# Reshaping a minibinder against a bacterial DUF2147 protein

The starting design is an 89-residue helical minibinder that rests its second and fourth helices against a bacterial DUF2147 domain-containing protein. Structures and changes in binding all come from computation, not experiment.

Target: MKKIFTFILLMASLMGTAFSQNALNEKGDNIIGIYLGTQGEDQFKAQFTKQNDGTYQCQIIWLEKDRDANGNKLLDVKNPDKSLRNVPCDQIVVISGLKYDAEKQRWGDTKIYDPQRGIKAKVTGEFTKDGQLKLRGSVLGIGESVYWKKIK

Starting binder: MDEEKFKKIVVEAIKILKKLKENPKDEDIIDDIDNVINALEVELDLVSSSDDLTEEEREEILNEENLLWLIKIALSAEKFVKKFDKAAQ

Predicted structure:
Amino acid sequence: MKKIFTFILLMASLMGTAFSQNALNEKGDNIIGIYLGTQGEDQFKAQFTKQNDGTYQCQIIWLEKDRDANGNKLLDVKNPDKSLRNVPCDQIVVISGLKYDAEKQRWGDTKIYDPQRGIKAKVTGEFTKDGQLKLRGSVLGIGESVYWKKIK
Amino acid sequence: MDEEKFKKIVVEAIKILKKLKENPKDEDIIDDIDNVINALEVELDLVSSSDDLTEEEREEILNEENLLWLIKIALSAEKFVKKFDKAAQ
Repeated sequence: MKKIFTFILLMASLMGTAFSQNALNEKGDNIIGIYLGTQGEDQFKAQFTKQNDGTYQCQIIWLEKDRDANGNKLLDVKNPDKSLRNVPCDQIVVISGLKYDAEKQRWGDTKIYDPQRGIKAKVTGEFTKDGQLKLRGSVLGIGESVYWKKIK
Repeated sequence: MDEEKFKKIVVEAIKILKKLKENPKDEDIIDDIDNVINALEVELDLVSSSDDLTEEEREEILNEENLLWLIKIALSAEKFVKKFDKAAQ
């Protein structure tokens, strides 16, 4: 089984404390921002925002491939909720209610929705040493990790 | 993949998961099983209702890699649940 989730990392050799990536795990609000990810060969952007209840939400805000061959917007056709299957794929909320655990210095305690498989997975998030957001999703003990680059 | 073989495999995977729900009482495990059942049922619905799809649209919906991932979870779920239950005792 070949994983399609490949991240594209734009590498510039930058040095400085402003780019120290382990420190990003020290505050829950550091997850807020816009991230670049990859689905197969196509890129997408996702945005984390803080909600009124102090949790974080992640929404897709841009897809490189947002239309099918007929020019129609790609829709969330595998959504387990039939009433949501007409939501455009570039507007899907993929994480809601994400919590920060200051003791473990990571985010979790919710699920990430994968529209390609139509499945929700338990999710944890943490920044890697090189500044990428690692999101690990798991279902019945089977997990996969993706790495998103924070761009804003 | 042959559509009839695909449907047969998905139906069998759903049967396995439904039978497995009868035993475990952990709410998180039941949620995960239901999650996978729902995903497999959506795949069946999409294949069965795709009268007007182009060949490209059908290939996107019938993404074999994603389906095999779901089937892998379904087929290995019994071992995971048994291992989880033993660790809880």

These helices meet a hydrophobic patch formed by the target's Ile119, Val139, Leu140 and Ile142. Nearby, binder Asp32 pairs with target Lys111, Glu43 pairs with target Lys78, and Asn66 hydrogen-bonds to target Arg117.

Each mutant carries several swaps in the binder and is compared with the parent sequence, the best design so far. Because the swaps come together, explanations are inferences.

## Aspartate 28 to glutamate, glutamate 56 to arginine, serine 76 to alanine, alanine 77 to glycine

Problem: How does this mutant compare with the start?

Solution: It scores below it. Glu28 gains a salt bridge to target Lys122 and Arg56 meets target Asp68, but Asn66 loses its hydrogen bond to target Arg117. Glycine may also loosen the fourth helix.

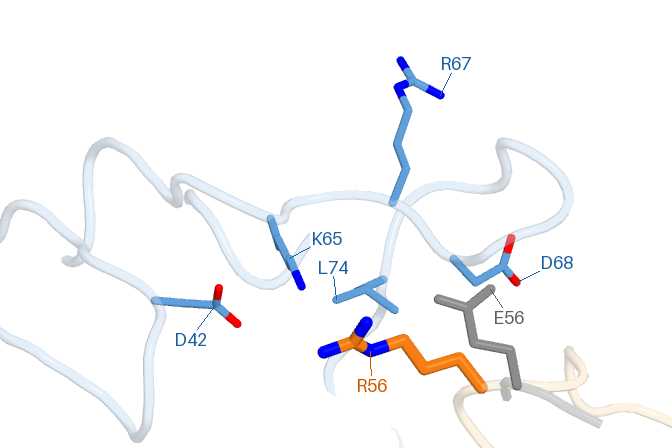
Glutamate 56 to arginine near target Asp68, old binder overlaid on the new pose, with old side chains gray, new orange and target residues blue. These views use one predicted model apiece and draw its polar contacts as dashes; only those that persist from model to model count as bonds in the text.

## Valine 36 to alanine, alanine 39 to glutamine, glutamate 56 to glycine, phenylalanine 80 to methionine

Problem: What do these swaps do?

Solution: They are predicted to destabilize the complex greatly. Gln39 reaches the target's Arg117 backbone, but the smaller Ala36 only grazes target Ile119, Met80 misses target Gly141, and Asn66 leaves target Arg117. Thinner hydrophobic cover may contribute.

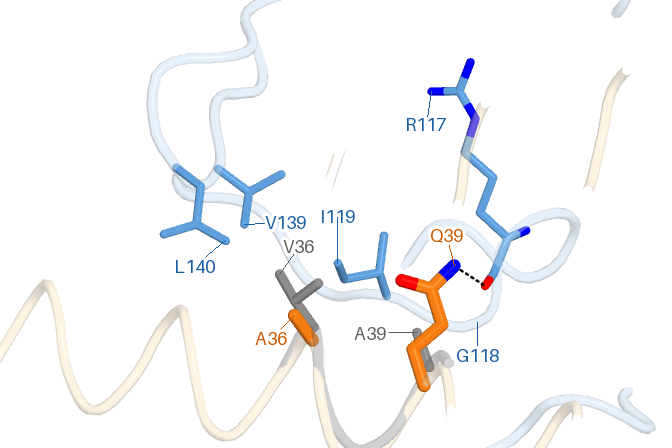
Alanine 39 to glutamine and valine 36 to alanine beside target Arg117 and Ile119.

## Asparagine 35 to serine, valine 42 to isoleucine, tryptophan 69 to phenylalanine, lysine 72 to proline

Problem: How does this combination fare?

Solution: A weaker binder is expected. Ser35 keeps the hydrogen bond to the target's Lys120 backbone but loses the surrounding packing. Neither Phe69 nor Pro72 holds target Ile142, and proline probably strains the helix.

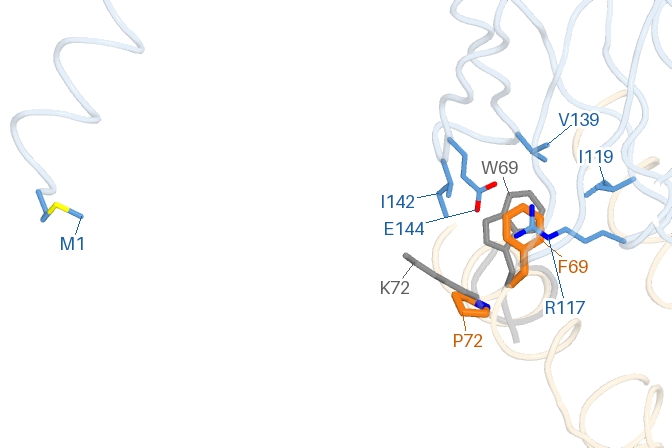
Tryptophan 69 to phenylalanine and lysine 72 to proline near target Arg117 and Ile142.

## Aspartate 32 to serine, glutamate 65 to lysine, phenylalanine 80 to valine

Problem: Does predicted binding change?

Solution: The mutant underperforms in silico. Ser32 gives up the salt bridge to target Lys111, and Val80 no longer covers target Gly141. Binder position 65 makes no lasting contact either way.

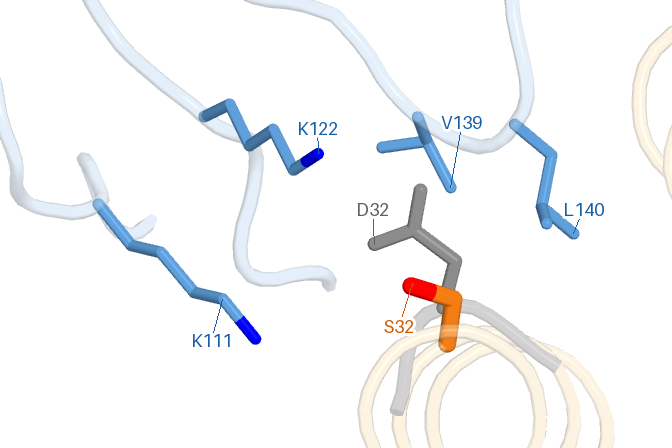
Aspartate 32 to serine near target Lys111 and Leu140.

## Glutamate 56 to histidine, glutamate 60 to serine, isoleucine 73 to leucine

Problem: Where does this mutant rank?

Solution: It scores about level with the parent sequence, which stays. Leu73 loses target Leu140 but keeps Val139 and Ile142, apparently enough hydrophobic contact, while His56 picks up target Asp68.

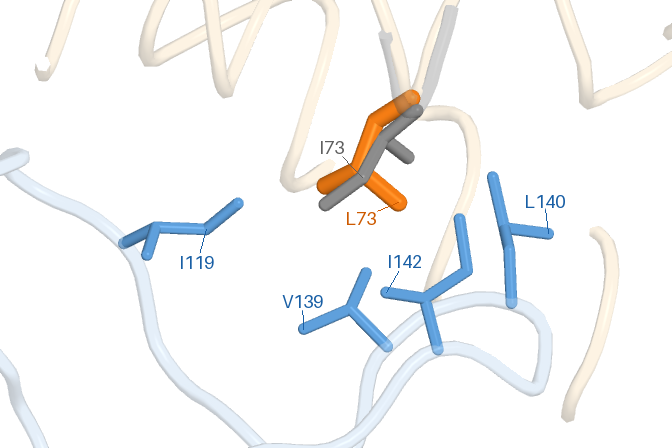
Isoleucine 73 to leucine among target Val139, Leu140 and Ile142.

## Threonine 54 to serine, tryptophan 69 to phenylalanine

Problem: What follows from this pair?

Solution: The mutant outperforms in silico and becomes the parent sequence. Phe69 keeps tryptophan's packing against target Arg117, Ile142 and Glu144 but drops its other contacts, and Asn66 gains target Gln116. Ser54 sits clear of the target. The contacts do not readily explain the gain.

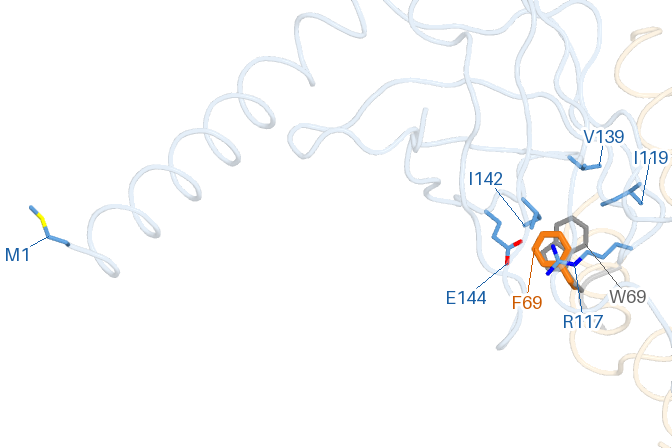
Tryptophan 69 to phenylalanine beside target Arg117, Ile142 and Glu144.

## Aspartate 32 to glutamate, isoleucine 33 to tryptophan, glutamate 56 to glutamine, asparagine 66 to aspartate

Problem: How does the complex respond?

Solution: The mutant scores far below the parent sequence. Asp66 forms a salt bridge with target Arg117, and Glu32 trades target Lys111 for Lys122. However, Trp33 and Phe80 both lose their hold on target Leu140, suggesting that charge pairs cannot replace this packing.

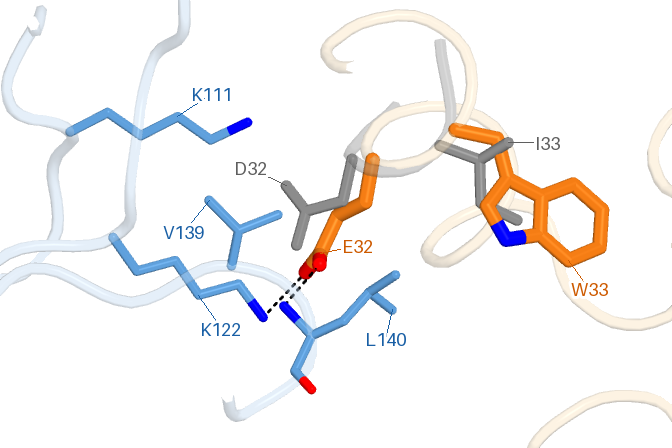
Aspartate 32 to glutamate and isoleucine 33 to tryptophan near target Lys122 and Leu140.

## Valine 42 to tyrosine, glutamate 60 to histidine

Problem: What do two new rings bring?

Solution: They are predicted to destabilize the complex. Tyr42 adds hydrogen bonds to target Arg85 and the Val77 backbone, yet His60 forfeits a salt bridge to target Lys65 with little in return, and Ile29 slips off target Leu140.

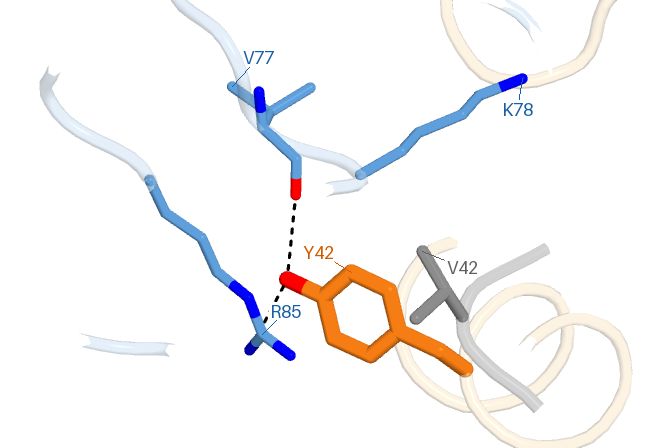
Valine 42 to tyrosine beside target Val77, Lys78 and Arg85.

## Alanine 39 to tryptophan, valine 42 to tryptophan, leucine 46 to aspartate, asparagine 66 to glutamate

Problem: What comes of added bulk and charge?

Solution: A much weaker binder is expected. Asp46 and Glu66 pair with target Lys78 and Arg117, but the binder shifts, and Ile29 and Ile33 leave target Leu140. The tryptophans may pry the second helix out of place.

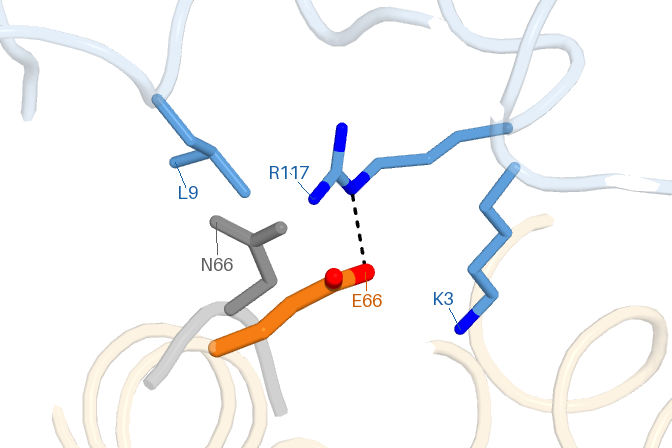
Asparagine 66 to glutamate near target Arg117, with the old binder overlaid on the new pose.

## Aspartate 28 to tyrosine, asparagine 35 to tryptophan, glutamate 56 to phenylalanine, phenylalanine 80 to serine

Problem: How does redistributing aromatic residues work out?

Solution: The mutant underperforms badly in silico. Trp35 reaches target Pro80 but cannot make asparagine's hydrogen bond to the Lys120 backbone here. Ser80 abandons target Leu140 and Gly141, probably exposing that end of the patch.

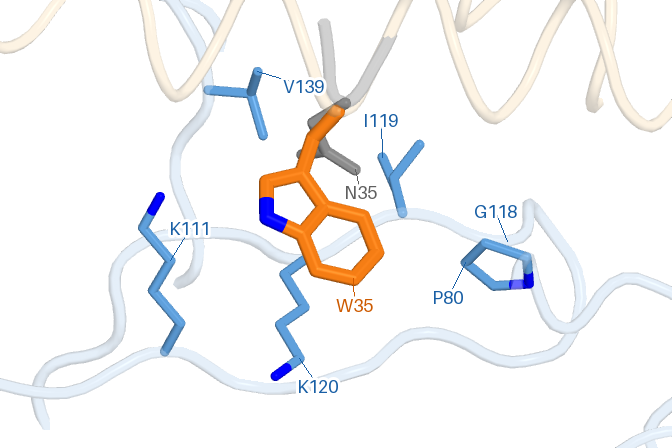
Asparagine 35 to tryptophan near target Pro80, Ile119 and Lys120.

## Glutamate 43 to serine, glutamate 57 to leucine, isoleucine 73 to arginine

Problem: What is the effect of these charge changes?

Solution: The mutant scores far below the parent sequence, and no reliable binding arrangement emerges. Plausibly, Arg73 forces a charge into the hydrophobic patch, while Ser43 cannot replace the salt bridge to target Lys78.

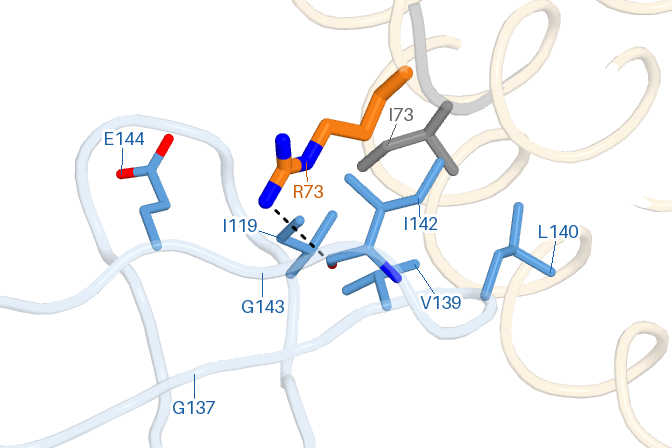
Isoleucine 73 to arginine near target Val139, Leu140 and Ile142.

## Asparagine 35 to tyrosine, asparagine 66 to tyrosine

Problem: How do tyrosines compare with asparagines here?

Solution: They are predicted to destabilize the complex severely. Both rings find packing, but Tyr35 loses the hydrogen bond to target Lys120, and Tyr66 those to target Gln116 and Arg117. Compact amides seem to suit these sites better.

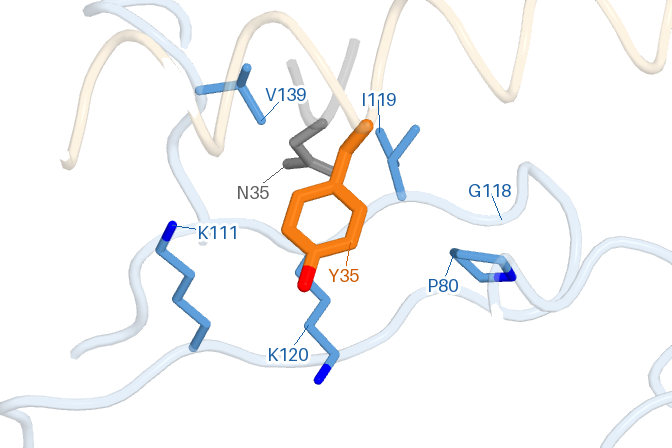
Asparagine 35 to tyrosine near target Pro80, Ile119 and Lys120.

## Valine 42 to threonine, glutamate 60 to leucine, serine 76 to asparagine

Problem: Where does this trio land?

Solution: It scores above the parent sequence and replaces it. Thr42, shaped like valine, keeps target Lys78 and adds a hydrogen bond to Arg85. Leu60 trades a salt bridge for packing against target Lys78 and Gln116, and Asn76 hydrogen-bonds to the target's Leu140 backbone. Any of these may help.

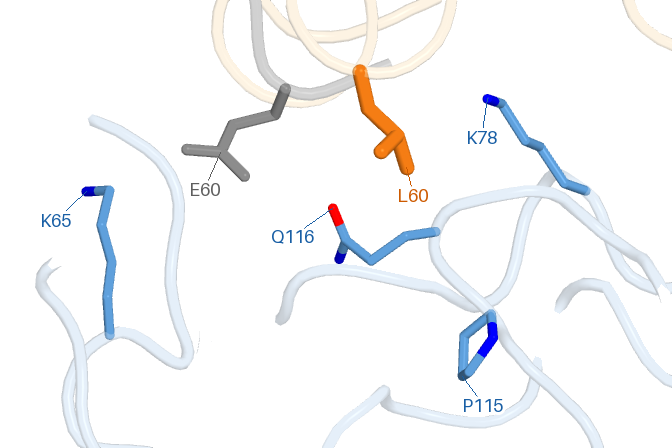
Glutamate 60 to leucine among target Lys65, Lys78 and Gln116.

## Glutamate 43 to isoleucine, glutamate 57 to glutamine

Problem: What does removing two negative charges do?

Solution: The mutant is expected to be a far weaker binder. Ile43 loses the salt bridge to target Lys78, Gln57 leaves target Val77, and the binder moves, undoing Leu60's packing. Lys78 may need a polar partner.

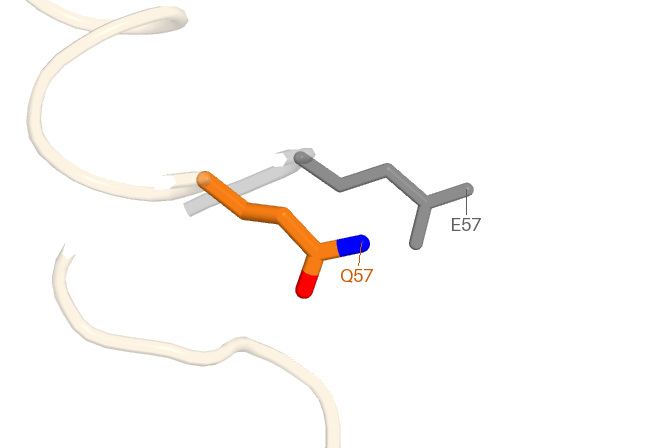
Glutamate 57 to glutamine, with the old binder overlaid on the new pose and no target residue near enough to draw.

## Isoleucine 16 to histidine, aspartate 31 to glutamate, glutamate 43 to asparagine, leucine 53 to phenylalanine

Problem: How does this set perform?

Solution: It is predicted to stabilize the complex and is carried forward. Asn43 replaces its salt bridge with hydrogen bonds to target Lys78 and the Arg117 backbone, so charge seems dispensable there. The longer Glu31 reaches target Lys111, and Phe53 settles against target Val77. His16 stays outside the interface.

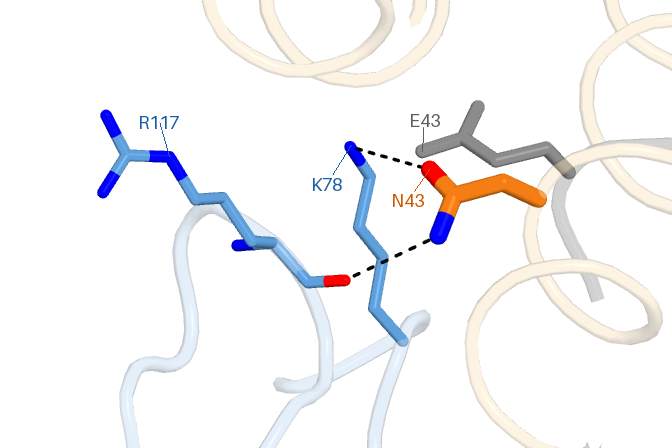
Glutamate 43 to asparagine beside target Lys78 and Arg117.

## Aspartate 32 to glycine, leucine 46 to asparagine, isoleucine 73 to valine

Problem: What happens with these smaller residues?

Solution: Predicted binding is about unchanged, and the parent sequence stays. Val73 keeps isoleucine's hydrophobic partners, and Asn46 trades packing for a hydrogen bond to the target's Val77 backbone. Gly32 loses target Lys111, perhaps cushioned by Glu31.

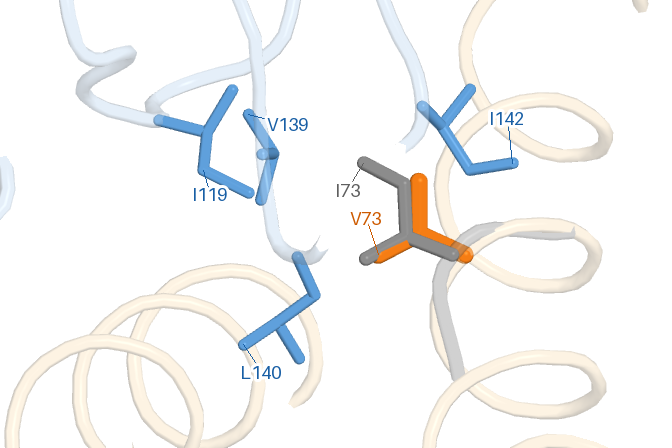
Isoleucine 73 to valine among target Val139, Leu140 and Ile142.

## The resulting design

The best design combines the three sets of swaps carried forward. It scores far above the start, with a confidently modelled interface.

Final binder: MDEEKFKKIVVEAIKHLKKLKENPKDEDIIEDIDNVINALETNLDLVSSSDDFSEEERELILNEENLLFLIKIALNAEKFVKKFDKAAQ

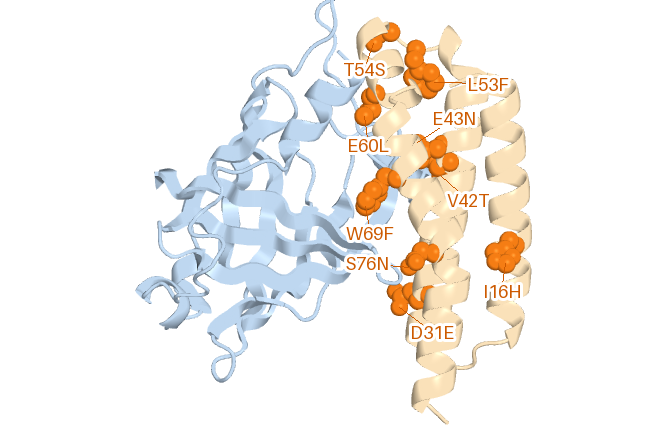
The final complex, with the target pale blue, the binder pale orange and side chains that differ from the start as orange spheres.

## What this target wants

The predictions favor hydrophobic cover over the target's Ile119, Val139, Leu140 and Ile142, supplied by binder Ile33, Phe69, Leu70, Ile73 and Phe80. Position 73 tolerates leucine or valine, whereas every mutant replacing Phe80 scores lower.

Around that patch, they favor compact hydrogen-bonding side chains at binder positions 35, 42, 43, 66 and 76, and an acidic partner for target Lys111 at 31 or 32. Leu60 and Phe53 add packing along the target's Val77–Lys78 loop.

The poorer mutants suggest avoiding large rings at binder positions 33, 35, 39, 42 and 66, charge at 73, proline within the fourth helix, and salt bridges gained at the expense of packing on target Leu140.